Side-chain replacements in an antibody Fv against an ANTAR domain-containing protein

The target, an ANTAR domain-containing protein from Nitrospirota: MSNRPKDGQAEQDRMAANLRRGIELTELALALRLAVLRQRKPECTMKDVMHEIRLAKEQAWRPSRS

The starting Fv: VH: QVQLVQSGAEVKKPGSSVKVSCKASGGTFGTDAISWVRQAPGQGLEWMGWIIRLVRRKNYAQKFQGRVIITADESSNTAYMELNSLKSEDTAVYYCAKRSITVNLAEIDLEFDPFAIWGQGTMVTVSS VL: DIVLTQTPLSLPVSLGDQASISCRSSQSLLDSNGNNRLHWYLQKPGQSPKLLIYKASNRDSGVPDRFSGSGSGTDFTLKISRVEAEDLGVYFCSQSYQPLHSTFGAGTKLELK

The site is helical. The heavy-chain loops initially cover a largely nonpolar stretch from L25 to A35, with CDR-H3 also reaching I53, A56 and K57, while CDR-L3 meets R21, E24 and L25. Binder residues carry the prefix H: or L: and are numbered sequentially along each chain; target residues have no prefix. Every structure and binding outcome here is a computed prediction, not a measurement.

H:L54->T + H:L105->Y is predicted to loosen the binder's hold relative to the starting design. In CDR-H2, threonine only grazes A35, where leucine packed against A35 and Q39. In CDR-H3, tyrosine adds a hydrogen bond to R33 and reaches E52 and I53, but neighbouring H:A106 loses A56 and its backbone hydrogen bond to K57. The ring may be displacing the loop.

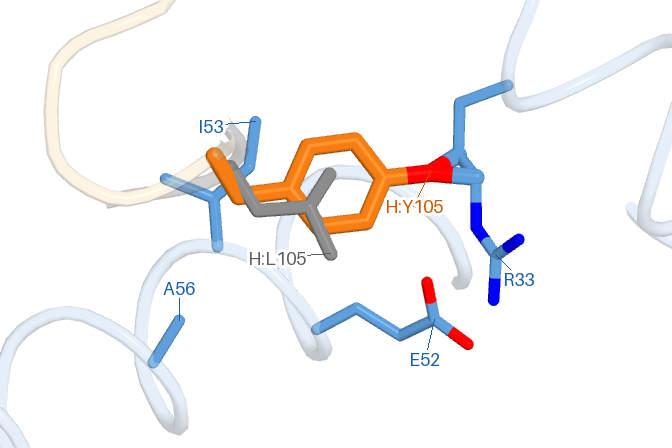
H:L105->Y beside R33, E52, I53 and A56, with the old side chain gray, the new one orange and target residues blue. In every panel, a dashed line is a polar contact in that particular model; the description keeps to bonds found in a majority of the models.

For H:V55->Y + H:V103->I, the prediction is an improvement, and this mutant becomes the best design so far. H:Y55 keeps A31 but gives up L32, while the longer H:I103 spans both L32 and R33. CDR-L1 also engages: L:S28 meets R14, the L:L30 backbone hydrogen-bonds to N18, and L:D31 forms a salt bridge with R21. The gain may owe much to this broader footprint.

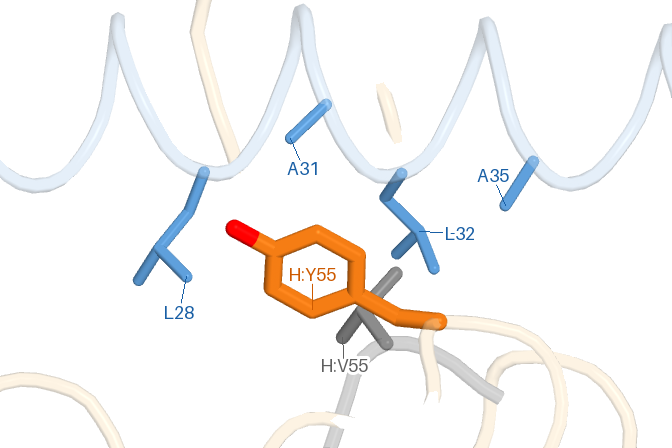
H:V55->Y with L28, A31, L32 and A35.

Following H:L105->F + L:R37->K, the binder is expected to hold much less tightly than the best design so far. Phenylalanine rests on R33 as leucine did, and lysine leaves a positive charge near R21, as arginine did. However, H:I103 loses R33, L:S32 loses N18, and the H:A106 backbone bond to K57 breaks, again alongside a ring at H:105.

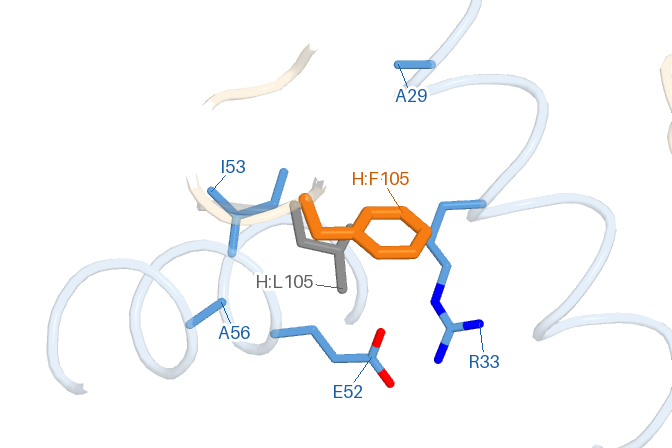
H:L105->F with A29, R33, E52, I53 and A56.

H:I108->Q + L:Y97->L is expected to weaken binding greatly. Glutamine keeps the backbone bond to T26 and the contact with I53, but no longer packs against T26 and L30, a patch that probably prefers a nonpolar partner. In CDR-L3, L:Y97 lay against A17 and R21 and hydrogen-bonded with A17, N18 and R21; leucine makes no lasting contact. The CDR-L1 contacts with R14, N18 and R21 go too.

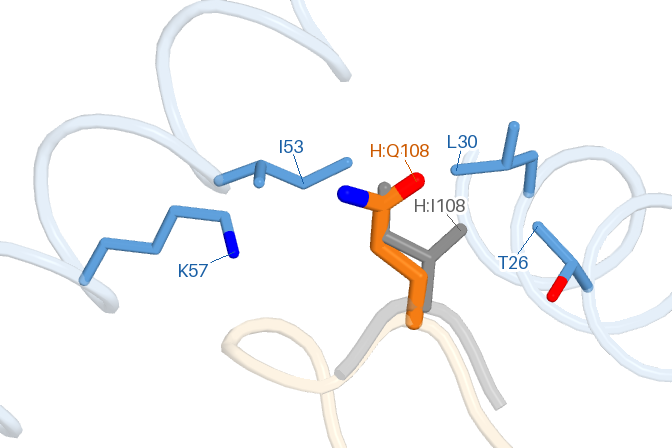
H:I108->Q with T26, L30, I53 and K57.

The H:L105->F + L:L100->P change seems, in the model, to hurt badly. The leucines had packed on R33 and brushed L28, respectively, but the mutant cannot be placed reliably, so its contacts offer no explanation. Added bulk in CDR-H3 or a proline-constrained CDR-L3 could be responsible.

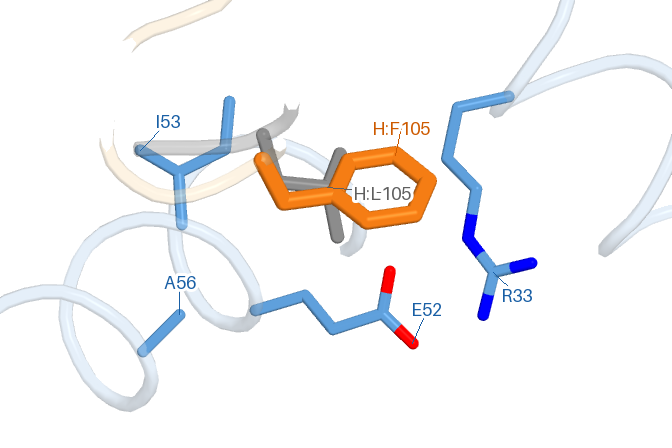
H:L105->F with R33, E52, I53 and A56.

H:A106->G + L:Y97->G leaves the predicted hold far looser. Again the model finds no dependable binding arrangement. The glycines remove the methyl group beside A56 and K57 and the ring beside A17 and R21, and may also make both loops more flexible.

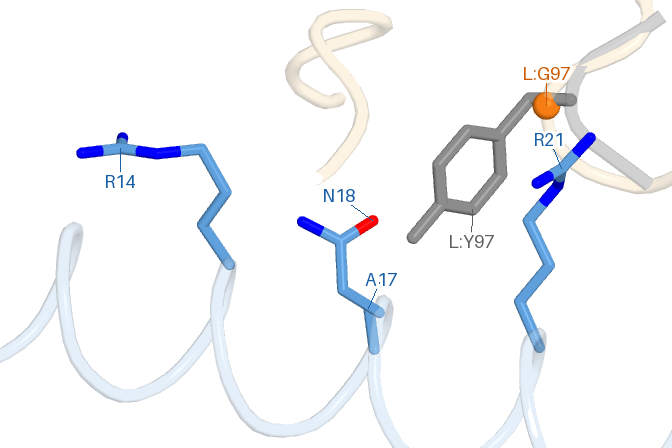
L:Y97->G laid onto the earlier design's pose, with R14, A17, N18 and R21.

H:A106->Y + H:I108->V amounts to a predicted improvement and becomes the best design so far. H:Y106 preserves the backbone bond to K57 and packs against K57 and A60, leaving A56. Valine, smaller but still branched and nonpolar, retains all of isoleucine's contacts with T26, L30 and I53. H:L105 additionally reaches E52. The loop may sit more snugly, though neither replacement can be credited alone.

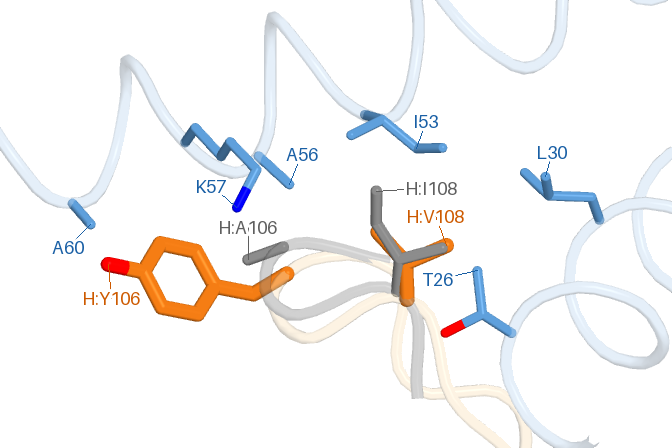
H:I108->V and H:A106->Y with T26, L30, I53, A56, K57 and A60.

With H:I103->V + L:P99->N, the binder is predicted to bind much less tightly. Valine reaches L32 but not R33. Proline lay across R21, E24 and L25, whereas asparagine keeps only L25. The binder shifts on the target and lets go of R14 and E52, so the proline may have shaped its loop as well as supplying contact surface.

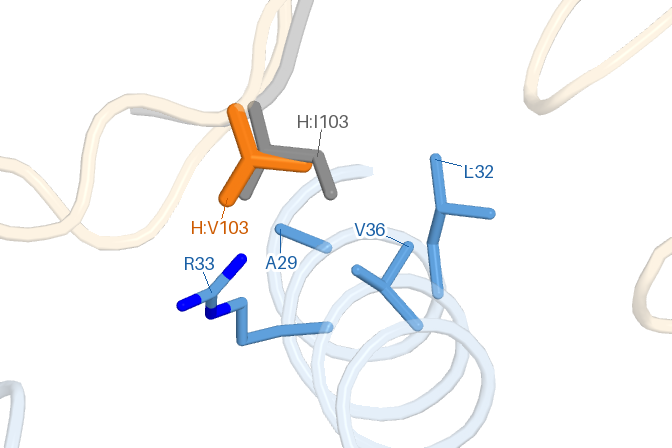
H:I103->V with A29, L32, R33 and V36.

L:D31->E + L:Y97->N is expected to weaken binding. Glutamate has the same charge as aspartate but does not keep the R21 salt bridge. Asparagine merely skims R21, losing tyrosine's packing and hydrogen bonds around A17, N18 and R21. Polarity alone apparently cannot substitute for the ring's reach.

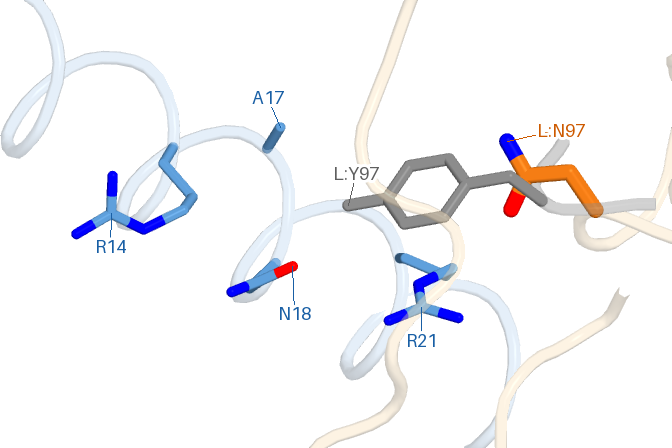
L:Y97->N with R14, A17, N18 and R21.

The H:R57->Y + H:I103->L change appears to hurt predicted binding. Arginine was by now only brushing L28, and tyrosine finds no stable partner. Leucine keeps R33 but trades L32 for A29. Taken with the valine result, this suggests that isoleucine's length and branching together let it bridge L32 and R33.

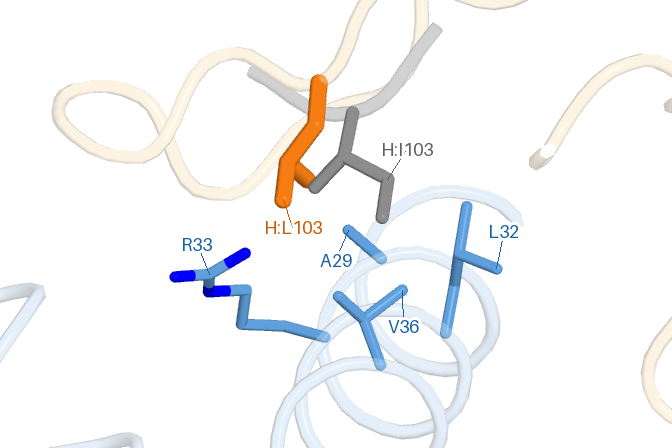
H:I103->L with A29, L32, R33 and V36.

H:D109->T + L:L30->E tightens the modelled hold, giving a new best design so far. Threonine, like aspartate, scarcely meets L25 and A29, and L:E30 keeps the same backbone bond to N18. The contacts do not explain the gain. Removing a charge beside a nonpolar patch, or adding an acid to the loop facing R14 and R21, might contribute.

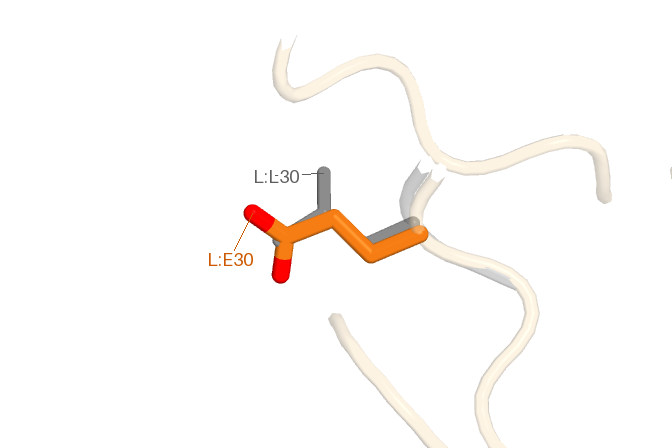
L:L30->E, with no target residue close enough to be drawn.

For H:L54->I + L:S32->V, the computed result is a neutral change, and the mutant is not kept. Isoleucine adds L32 and A35 to leucine's contacts with V36 and Q39, while valine sits against N18 as serine did. The extra packing brings no evident benefit.

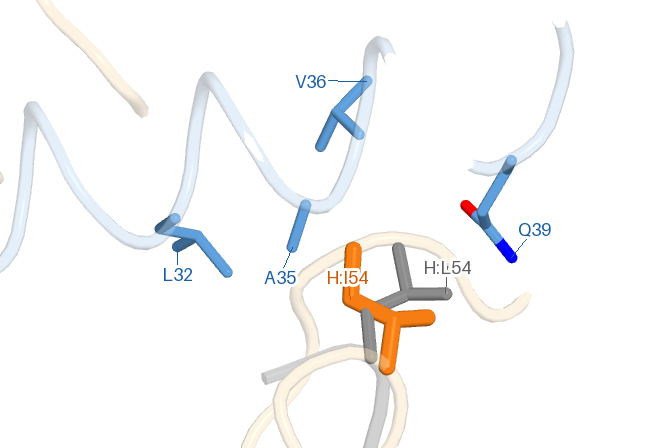
H:L54->I with L32, A35, V36 and Q39.

After L:S32->G + L:Y97->N, the binder is expected to bind less tightly. Glycine loses N18, and asparagine again only grazes R21. The R14 contact, the L:E30 bond to N18 and the L:D31 salt bridge all disappear, despite those binder residues being unchanged, which suggests that L:Y97 helps seat CDR-L1. A new H:R57 salt bridge to E24 does not compensate.

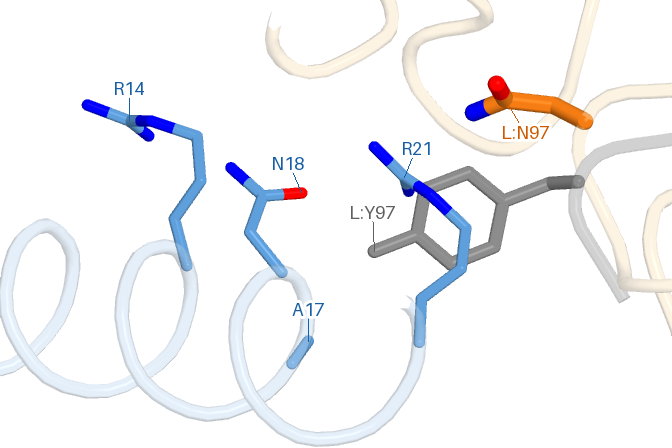
L:Y97->N with R14, A17, N18 and R21.

H:L54->F + L:S96->H is expected to leave binding about as it is, and is set aside. Phenylalanine keeps Q39 and exchanges V36 for A35; histidine, like serine, hardly reaches R21. H:I52 picks up L32 and H:Y55 picks up L28, to no clear effect. There seems to be room for a ring at H:54, but little reward.

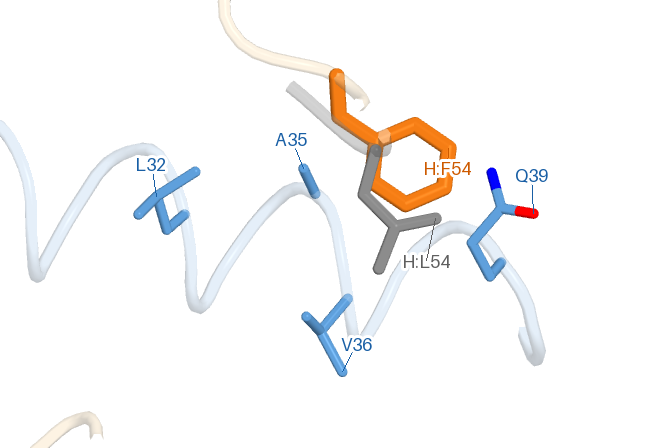
H:L54->F with L32, A35, V36 and Q39.

The H:L105->Y + H:T109->M change looks harmful in the prediction. Tyrosine hydrogen-bonds to R33 and packs against I53 and A56, methionine reaches G22 and L25 where threonine made only glancing contact, and H:L110 gains a backbone bond with L25. Yet H:Y106 loses both its packing and its backbone bond with K57. As with the earlier rings at H:105, that loss may outweigh the additions.

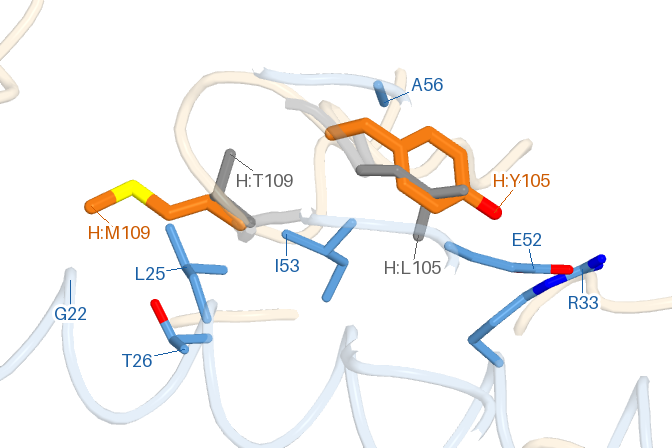
H:L105->Y and H:T109->M with G22, L25, T26, R33, E52, I53 and A56.

H:Y106->A + H:F112->I leaves the predicted hold roughly as it was, so neither replacement is adopted. Alanine packs against A56 instead of K57 and A60, but keeps the backbone bond to K57. Isoleucine gives up most of phenylalanine's contact with L25. Neither ring appears essential.

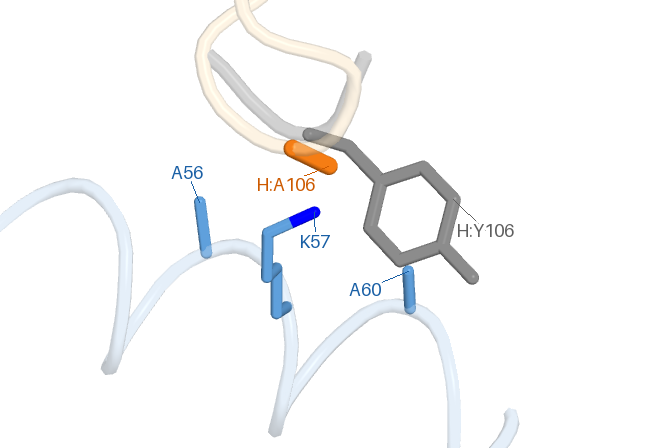
H:Y106->A with A56, K57 and A60.

H:L54->A + H:Y106->A also comes out as a neutral change in the model and is not kept. H:A54 loses V36 and only skims A35 and Q39, while H:A106 again meets A56 and holds the K57 bond. H:54 therefore seems to contribute little, and the backbone at H:106 probably matters more than the size of its side chain.

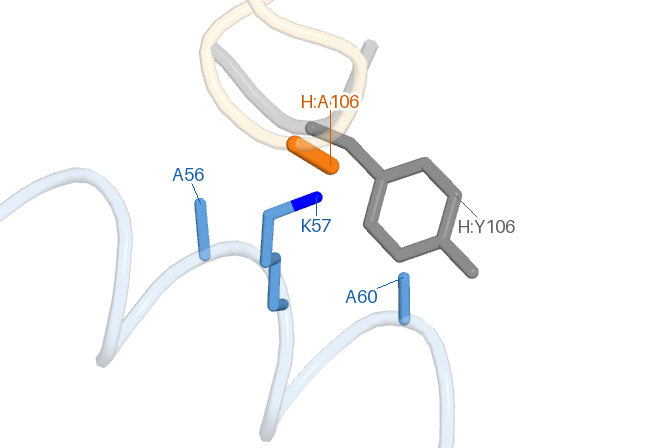
H:Y106->A with A56, K57 and A60.

The best design overall carries H:V55->Y + H:V103->I + H:A106->Y + H:I108->V + H:D109->T + L:L30->E. It is predicted to bind far better than the starting design, with a confidently modelled interface.

Its sequence: VH: QVQLVQSGAEVKKPGSSVKVSCKASGGTFGTDAISWVRQAPGQGLEWMGWIIRLYRRKNYAQKFQGRVIITADESSNTAYMELNSLKSEDTAVYYCAKRSITINLYEVTLEFDPFAIWGQGTMVTVSS VL: DIVLTQTPLSLPVSLGDQASISCRSSQSLEDSNGNNRLHWYLQKPGQSPKLLIYKASNRDSGVPDRFSGSGSGTDFTLKISRVEAEDLGVYFCSQSYQPLHSTFGAGTKLELK

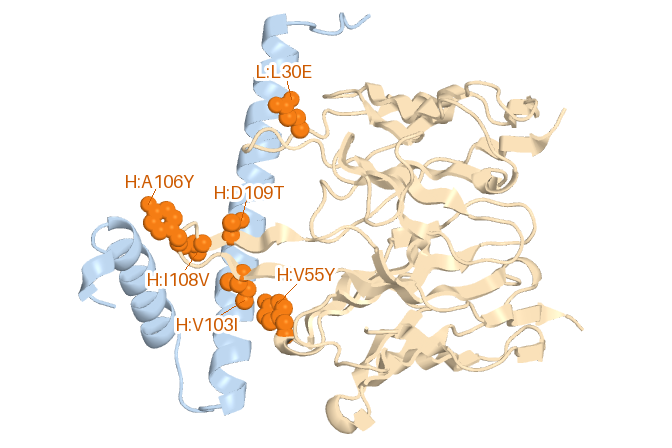
The whole final complex, with the target pale blue, the binder pale orange and the side chains that differ from the start as orange spheres.

The predictions favor a binder that holds two regions at once, although every replacement was tested in a pair, so individual roles remain inferences. Along the nonpolar face, they favor aliphatic side chains in CDR-H3: isoleucine at H:103 across L32 and R33, leucine at H:105 against R33, and valine or isoleucine at H:108 against T26, L30 and I53. H:L110 covers L28 and A29 but was never varied. The backbone bonds from H:108 to T26 and from H:106 to K57 appear worth protecting, with either alanine or tyrosine serving at H:106.

At the polar end, around A17, N18 and R21, the predictions favor tyrosine at L:97, supported by aspartate at L:31 for the R21 salt bridge and proline at L:99 over R21, E24 and L25. H:Y55, H:T109 and L:E30 arrived in improved mutants, though their separate contributions are unknown, and H:54 accepts nonpolar side chains from alanine to phenylalanine. The changes to avoid are a ring at H:105, a polar side chain such as glutamine at H:108, and loss of the tyrosine at L:97. Every mutant containing one of these is predicted to bind more weakly, even when it makes new contacts.